MqsR is an mRNA interferase of Escherichia coli, the RNA-cleaving toxin of a toxin–antitoxin pair.

Target sequence: MEKRTPHTRLSQVKKLVNAGQVRTTRSALLNADELGLDFDGMCNVIIGLSESDFYKSMTTYSDHTIWQDVYRPRLVTGQVYLKITVIHDVLIVSFKEK

Starting antibody Fv, heavy and light variable domains: VH: EVQLVESGGGLVQPGGSLRLSCAASGFLFRISYMNWVRQAPGKGLEWVGQIENKANSYTTHYAESVKGRFTISRDDSKNSLYLQMNSLKTEDTAVYYCARSLKFSPPEIYWGQGTTVTVSS VL: DIVMTQTPLSLSVTPGQPASISCKSSQSLLDILGFTQLNWVLQKPGQSPQRLIYEVSNRYSGVPDRFSGSGSGTDFTLKISRVEAEDVGVYYCMQSLRGFTFGQGTKLEIK

Predicted structure:
């Protein structure tokens, strides 16, 4: 399923990241490394998001009750496809070149 | 690039006091948990204590061997970690490292360069 | 309190041969998110500690793939498939679930 509004408000996402309640999949971490960003760099990108960077929200293939918010921020290195989910903390599911 | 630079080490007599600093750059200091770890000459690494981030009320934890004598503090505006050491003992002689960790996954641990504290008559 | 126990405490290895270091924790290192907070750290002679492995088996960037971590429950192992001269130093396992706790260290030497 897809929707045009964030499943988790960006202000809440930023609040969780600023509190250190954030983690990443290993694949997202490795992809960000190829873009010259470490985990702190990934967190900085999320903190710098604007609402205009939002692309869509979608459910996972395996569980239609789990929503993922997709942002497409433009960095110095190019546009990034950033997919996150929030259950208790922020999980960075994807962080890769668009 | 990540940098953790400890300073303030030196020679001090038993019962004296010393304040260590750790200057940090290259990572998000304000979300980090910050740690002090020491290594006595010819010995292994020993955790001294930890200070949590602002979101967790800057809560501090100490090893039993230093509790009541050492105080950890931080200044997020200066990206700086501090260790106030009082009532120093010869057993406190060590290289002192600061170390960064995150509360959750990945831990993203970084190590400082160390500063030497010598407690002797 | 979490106690970390390493064996052996000293290891002398011919270059090109494998090495294996065991680490046991006195209790589970599983965090609330389902990750086991077991790390490996190397301290080369005269240097500060350097990170090797996090969450049992994940190498930090720049760590050679001859280093591998494994384990389950409270039993963990660091393996070096082919020891090189640059691998000399003291290896520590370290829990990061509640503060840090280190094993006693394993000194790796070349013979």
């Amino acid at each position: 399923m897809e929707k045009r509004t964030p499943h988790t408000r960006l202000s809440q996402v930023k609040k969780l990241v600023n509190a250190g309640q954030v983690r990443t999949t290993r694949s997202a971490l490795l992809n960000a490394d190829e873009l010259g960003l470490d985990f702190d760099g990934m967190c900085n990108v999320i903190i710098g998001l604007s609402e205009s960077d939002f692309y869509k929200s979608m459910t996972t293939y395996s569980d239609h009750t789990i929503w993922q918010d997709v942002y497409r921020p433009r960095l110095v290195t190019g546009q990034v496809y950033l997919k996150i989910t929030v259950i208790h903390d922020v999980l960075i599911v994807s962080f890769k070149e668009k | 690039e990540v940098q953790l630079v400890e300073s303030g080490g030196g020679l001090v007599q038993p019962g004296g006091s010393l304040r260590l600093s750790c200057a940090a750059s290259g990572f998000l200091f304000r979300i980090s948990y910050m740690n002090w770890v020491r290594q006595a000459p010819g010995k292994g690494l020993e955790w001294v204590g930890q200070i949590e981030n602002k979101a967790n009320s800057y809560t501090t934890h100490y090893a039993e061997s230093v509790k009541g004598r050492f105080t950890i503090s931080r200044d997020d505006s200066k990206n700086s970690l501090y260790l106030q050491m009082n009532s120093l003992k010869t057993e406190d002689t060590a290289v002192y490292y600061c170390a960064r960790s995150l509360k959750f996954s990945p831990p993203e641990i970084y190590w400082g360069q160390g500063t030497t504290v010598t407690v002797s008559s | 309190d979490i106690v970390m126990t390493q064996t052996p405490l000293s290891l002398s290895v011919t270059p090109g041969q494998p090495a294996s270091i065991s680490c046991k924790s006195s209790q589970s290192l599983l965090d609330i998110l389902g990750f086991t907070q077991l790390n490996w750290v190397l301290q080369k002679p005269g240097q500060s500690p350097q990170r090797l492995i996090y969450e049992v088996s994940n190498r930090y960037s720049g760590v050679p793939d001859r280093f591998s971590g494994s384990g389950s429950g409270t039993d963990f192992t660091l393996k070096i498939s082919r020891v090189e001269a640059e691998d000399v130093g003291v290896y520590y396992c370290m829990q990061s679930l509640r503060g840090f706790t280190f094993g006693q260290g394993t000194k790796l030497e070349i013979k």

The site on MqsR spans helical residues such as Asn18, Ala19, Arg26, Leu29, Phe39 and Asp40, the strand residues Val22 to Thr24 and Leu91, and loops that include Ile87 to Asp89. Numbering is sequential along each chain and follows no antibody scheme.

All structures and outcomes here are computed, and none is measured at the bench. The starting design has no reliably predicted position on the target.

## Heavy S105A

After heavy S105A, the predicted affinity for the target is as poor as before. The replacement removes a hydroxyl from CDR-H3, and neither version settles into a credible complex, so there are no contacts to compare. The starting design remains the best design so far.

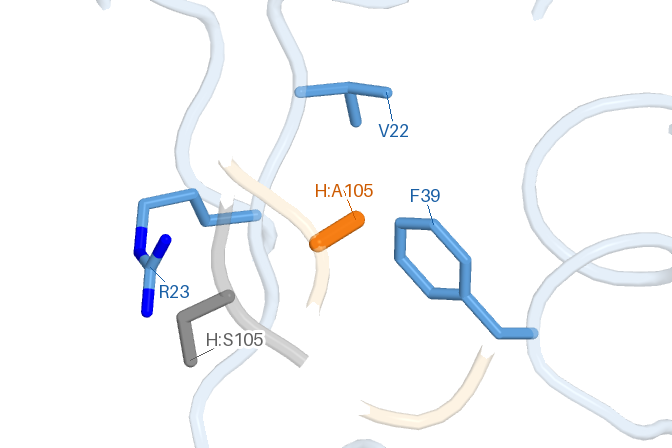
Heavy S105A near target Val22, Arg23 and Phe39, with the old side chain gray, the new one orange and target residues blue. In every panel, a dashed line is a polar contact in that particular model; the discussion ignores those that don't recur across predictions.

## Heavy N53Y/light F35Y

Carrying heavy N53Y/light F35Y, the binder is expected to attach just as weakly. A small amide in CDR-H2 becomes a large aromatic group, and a ring in CDR-L1 gains a hydroxyl. Tyrosine often serves antibodies well because it can both pack and hydrogen bond, but this pair yields no dependable binding mode and is dropped.

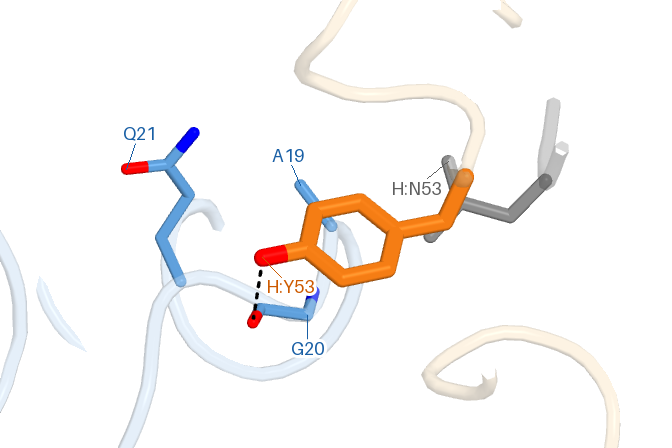
Heavy N53Y with target Ala19, Gly20 and Gln21.

## Heavy L102I

Relative to the best design so far, heavy L102I seems to leave modelled complex formation unaffected. This CDR-H3 replacement keeps the size and hydrophobicity of the side chain while moving its branch closer to the backbone. Placement on MqsR is still uncertain, and leucine stays.

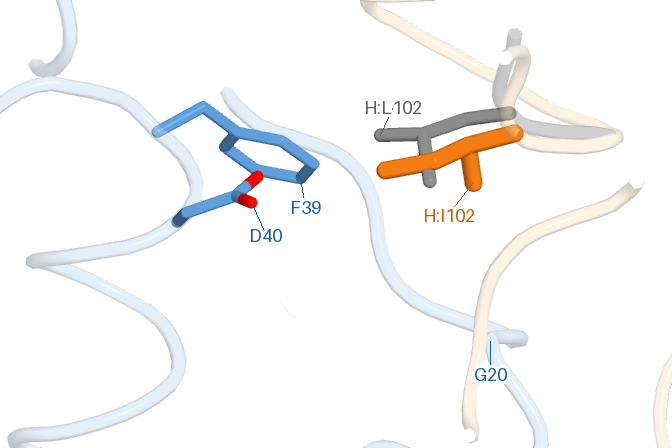
Heavy L102I with target Gly20, Phe39 and Asp40.

## Heavy I31G

When you put heavy I31G into the binder, predicted affinity holds at the same low level. Glycine strips a hydrophobic side chain from CDR-H1 and allows the backbone more freedom. No clear interface emerges, and the replacement is not kept.

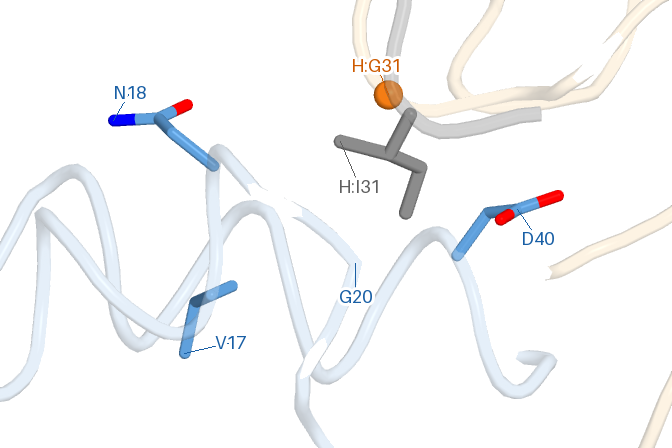
Heavy I31G with target Val17, Asn18, Gly20 and Asp40.

## Heavy S105Y

The heavy S105Y variant is predicted to bind as poorly as the best design so far. A large aromatic side chain does no more than alanine to define a complex, which suggests that side-chain size at this CDR-H3 position is not the main obstacle. Serine stays.

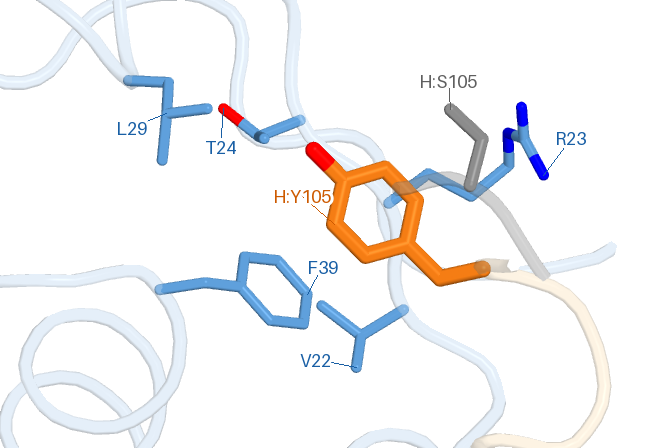
Heavy S105Y with target Val22, Arg23, Thr24, Leu29 and Phe39.

## Light N58D

The binder with light N58D should, by prediction, bind just as weakly as the best design so far. Aspartate gives CDR-L2 a negative charge with little change in shape. Without a trustworthy complex, there is no telling whether that charge finds a partner, and asparagine is retained.

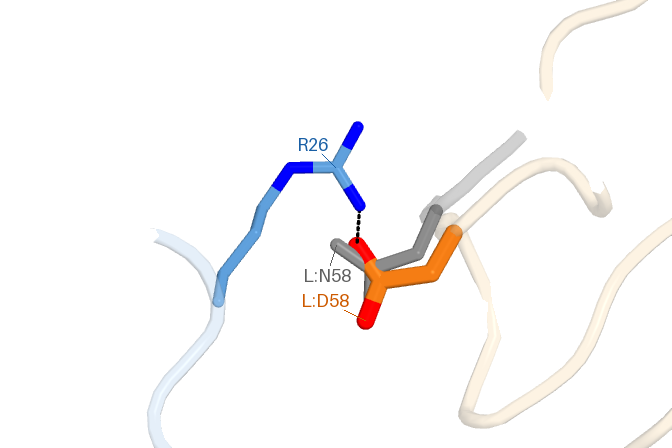
Light N58D with target Arg26.

## Heavy R30S/E108R

After heavy R30S/E108R, the computed affinity is equally poor. CDR-H1 loses a positive charge, while a negative charge in CDR-H3 becomes positive. Redistributing charge this way leaves the binder's orientation unresolved, and the pair is set aside.

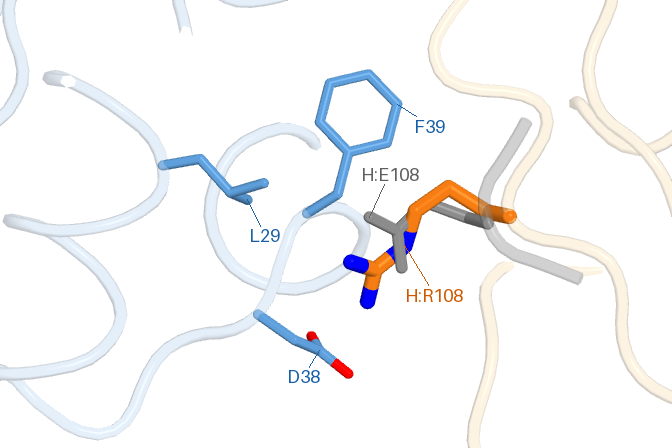
Heavy E108R with target Leu29, Asp38 and Phe39.

## Heavy I31H

Carrying heavy I31H, the binder is predicted to attach as loosely as before. Histidine offers CDR-H1 a polar ring that can donate or accept hydrogen bonds, but no reliable contacts can be assigned to it. Isoleucine stays.

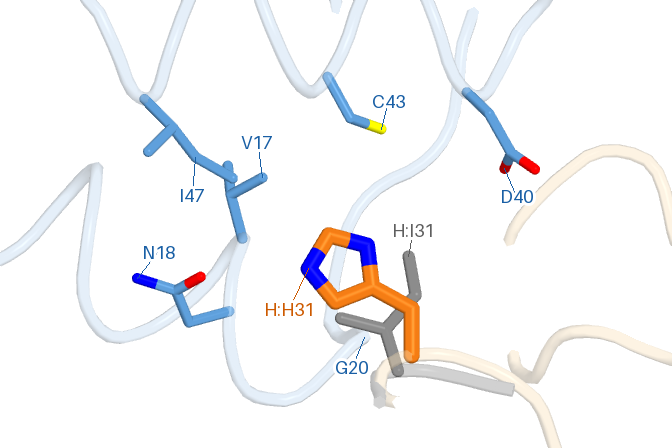
Heavy I31H with target Val17, Asn18, Gly20, Asp40, Cys43 and Ile47.

## Heavy I31L/P106W

Relative to the best design so far, heavy I31L/P106W leaves predicted complex formation just as unfavorable. The CDR-H1 change is conservative, whereas CDR-H3 exchanges a rigid proline for the bulkiest side chain available. The binder still finds no convincing seat on MqsR, and neither replacement is kept.

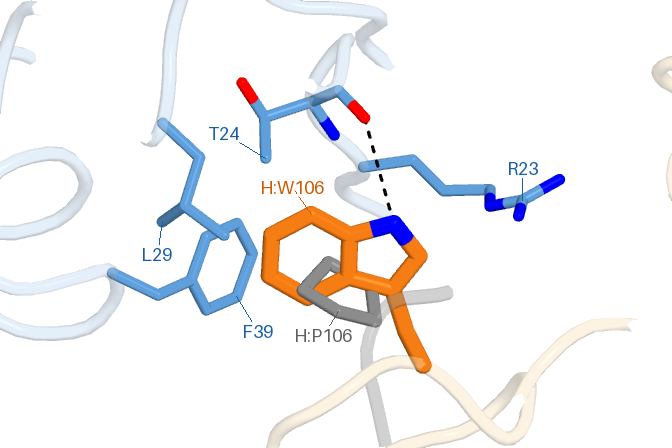
Heavy P106W with target Arg23, Thr24, Leu29 and Phe39.

## Heavy S101T/L102I

When you put heavy S101T/L102I into the binder, modelled affinity stays as low as it was. Both new residues branch at the beta carbon, which tends to restrict the backbone. Any such effect on CDR-H3 fails to produce a defined interface, so the pair is discarded.

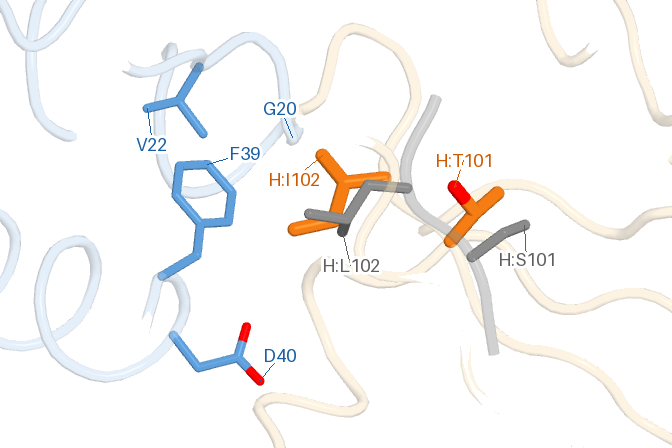
Heavy S101T/L102I with target Gly20, Val22, Phe39 and Asp40.

## Heavy I31Q

The heavy I31Q variant is expected to bind as weakly as the best design so far and is not kept. Like glycine and histidine, the flexible amide leaves the complex undefined. Such different side chains giving one result suggests that the limitation lies outside this CDR-H1 position.

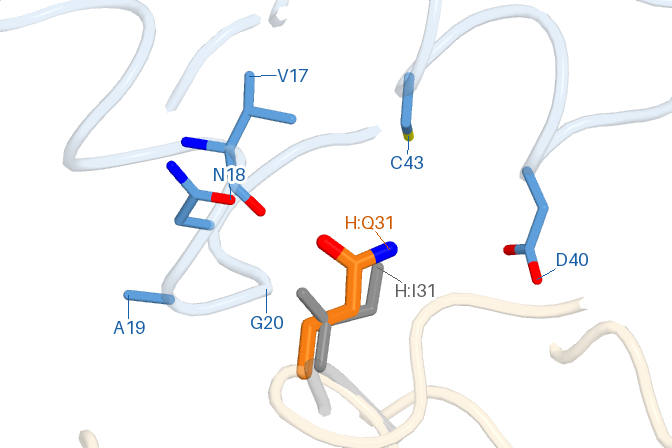
Heavy I31Q with target Val17, Asn18, Ala19, Gly20, Asp40 and Cys43.

## Light R59W

The binder with light R59W should bind no better or worse, according to the prediction. Trading a positive charge for a large aromatic surface in CDR-L2 gives no settled arrangement with the target. The starting design is still the best design so far.

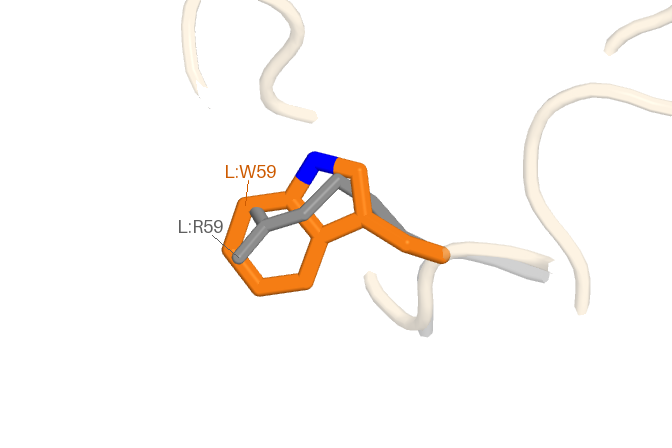
Light R59W, with the old binder overlaid on the new pose and no target residue near enough to draw.

## Heavy P106G

After heavy P106G, the predicted affinity for the target is far higher. With proline in this CDR-H3 position the binder cannot be placed reliably, and with glycine it can. Yet heavy Gly106 makes no consistent contact with MqsR, so its own contacts do not explain the gain.

A plausible reason is loop shape. Proline restricts the backbone, whereas glycine permits unusual angles and takes up almost no room, which may let neighboring residues reach the target. Tryptophan here, tried alongside heavy I31L, gives no benefit, so simply removing proline may not be enough. This becomes the best design so far.

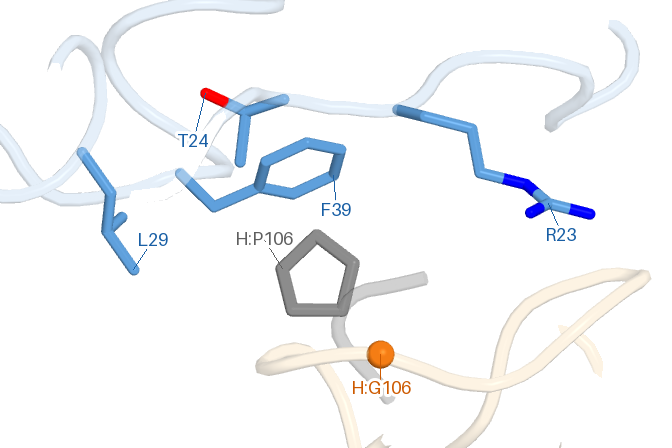
Heavy P106G with target Arg23, Thr24, Leu29 and Phe39.

## Heavy F27K

Carrying heavy F27K, the binder is predicted to attach far less firmly. Heavy Phe27 in CDR-H1 only grazes target Asp40. Lysine could in principle pair with that carboxylate, but instead the complex loses its defined arrangement.

So light a contact hardly accounts for so large a loss. An aromatic residue here commonly supports the fold of CDR-H1, and a charged, flexible chain may remove that support. Phenylalanine stays.

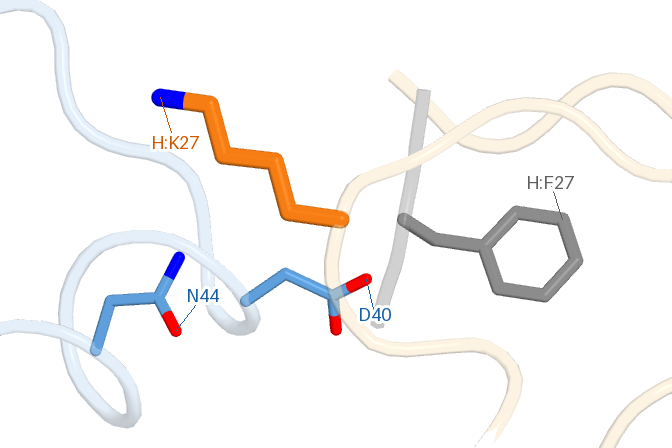
Heavy F27K with target Asp40 and Asn44.

## Heavy Y110N

Relative to the best design so far, heavy Y110N seems to leave modelled complex formation about the same. Heavy Tyr110 in CDR-H3 brushes target Asp38 and Asp40, while the shorter asparagine has no lasting contact.

Other contacts shift as well. Heavy Ile31 gains packing against target Gly20. Target Ala19 loses both the packing of heavy Asn53 and a hydrogen bond from heavy Asn56 to its backbone, and heavy Phe104 no longer rests on target Arg23. The rearrangement brings no net advantage, and tyrosine is retained.

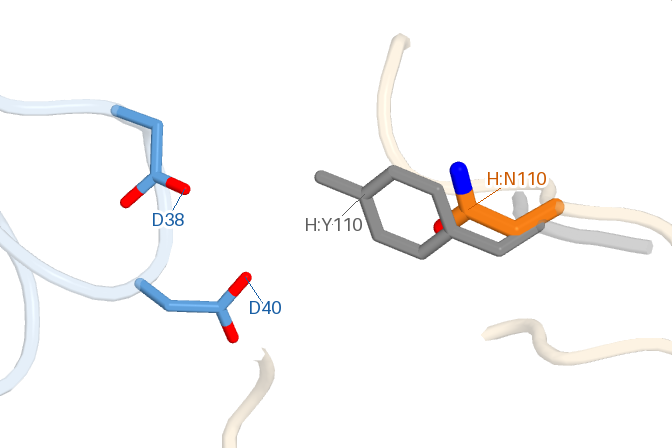
Heavy Y110N with target Asp38 and Asp40.

## Heavy F104Q

When you put heavy F104Q into the binder, predicted affinity rises slightly. Heavy Phe104 in CDR-H3 lies against target Arg23, whereas heavy Gln104 forms a hydrogen bond to that arginine through its own backbone.

Because the bond comes from the main chain, the glutamine amide cannot take direct credit. A slimmer, polar side chain may let the loop approach this charged patch more comfortably. The replacement joins heavy P106G in the best design so far.

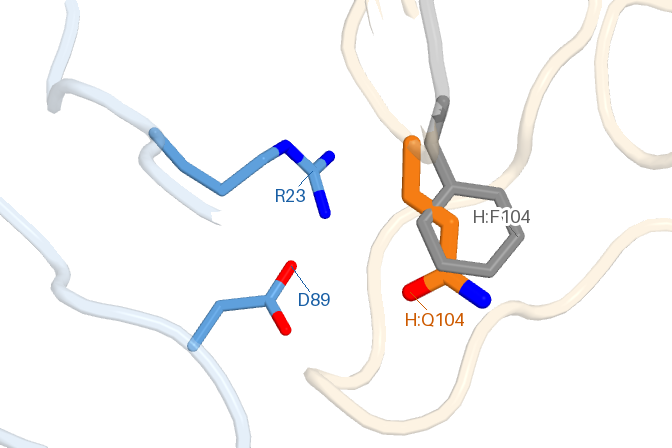
Heavy F104Q with target Arg23 and Asp89.

## Heavy R30S/light G99L

The heavy R30S/light G99L variant is predicted to bind more avidly than the best design so far. Heavy Arg30 in CDR-H1 makes glancing contact with target Asn18 and Ile47, and serine keeps only the touch on Asn18. Light position 99 in CDR-L3 has no persistent target contact as either glycine or leucine. Elsewhere, light Leu33 stops packing against target Asp89.

These contacts do not explain the improvement. Serine may relieve crowding at the edge of the interface, or leucine may steady CDR-L3, but neither is tested alone. The earlier heavy R30S/E108R design shows no gain, though it has a different partner replacement and still carries heavy Pro106. Both new replacements are carried forward.

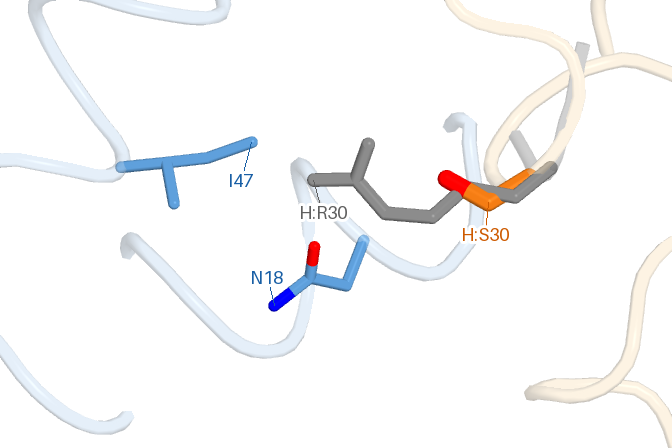
Heavy R30S with target Asn18 and Ile47.

## Heavy L28Y/light D31W

The binder with heavy L28Y/light D31W is expected to bind far less avidly than the best design so far. Heavy Leu28 in CDR-H1 hydrogen bonds through its backbone to target Asp40 and nestles against target Asp40, Cys43 and Asn44. Light Asp31 in CDR-L1 forms a salt bridge with target Arg23. With both replaced, no reliable complex remains.

Tyrosine may be too large for the leucine's place on the helix, and tryptophan cannot supply the negative charge. Either or both could cause the loss, and neither is kept.

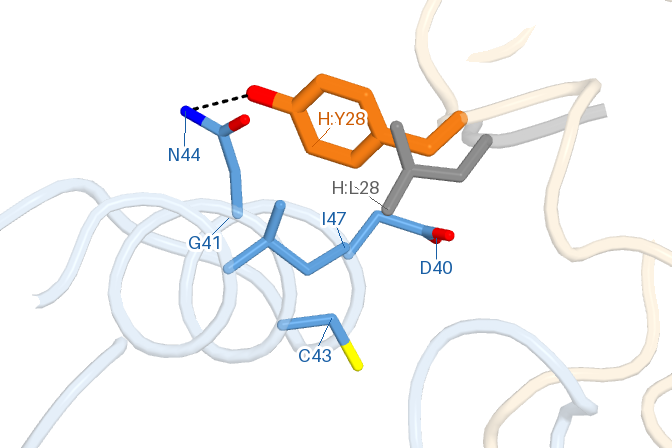
Heavy L28Y with target Asp40, Gly41, Cys43, Asn44 and Ile47.

## The resulting design

The best design overall carries heavy R30S/F104Q/P106G and light G99L. It is predicted to bind far better than the starting design, with moderate confidence in the modelled interface.

Final sequence: VH: EVQLVESGGGLVQPGGSLRLSCAASGFLFSISYMNWVRQAPGKGLEWVGQIENKANSYTTHYAESVKGRFTISRDDSKNSLYLQMNSLKTEDTAVYYCARSLKQSGPEIYWGQGTTVTVSS VL: DIVMTQTPLSLSVTPGQPASISCKSSQSLLDILGFTQLNWVLQKPGQSPQRLIYEVSNRYSGVPDRFSGSGSGTDFTLKISRVEAEDVGVYYCMQSLRLFTFGQGTKLEIK

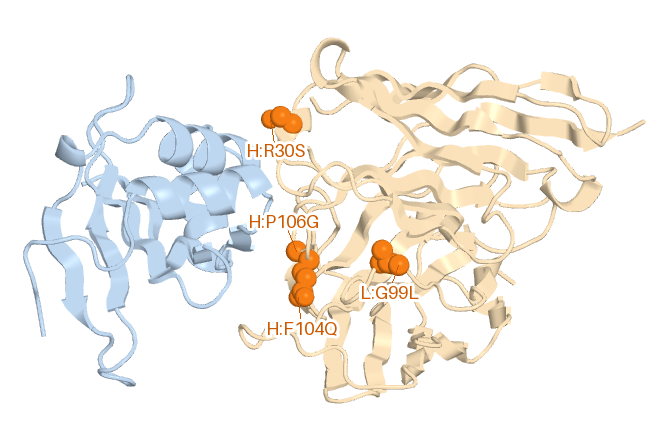
The whole final complex, with the target pale blue, the binder pale orange and side chains that differ from the start as orange spheres.

## What MqsR wants from a binder

The predictions favor hydrophobic side chains against the target's helices. Heavy Phe27 rests on target Asp40, heavy Leu28 on target Asp40, Cys43 and Asn44, and heavy Ile31 on target Asn18 and Cys43. In CDR-H3, heavy Pro107 meets target Leu29, and heavy Leu102 covers target Phe39 together with the polar heavy Glu108. Light Ile32, Leu33 and Phe35 extend the nonpolar packing to target His88, Ile87 and Leu91, respectively, with light Leu33 also against target Arg23.

The favored interface also matches charges: heavy Arg100 pairs with target Asp40, and light Asp31 with target Arg23. Short amides supply hydrogen bonds, from heavy Asn53 and Asn56 to the backbone of target Ala19, where heavy Ala55 also packs, and from light Asn58 to target Arg26. Most of these preferences are read from the final model, since replacements made before a complex is defined say little about individual contacts.

Above all, the predictions favor glycine at heavy 106, probably for the loop shape it allows. They also favor serine at heavy 30 together with leucine at light 99, and slightly prefer glutamine to phenylalanine at heavy 104. They argue against keeping proline at heavy 106, putting lysine at heavy 27, or replacing heavy Leu28 and light Asp31 together with bulky aromatics.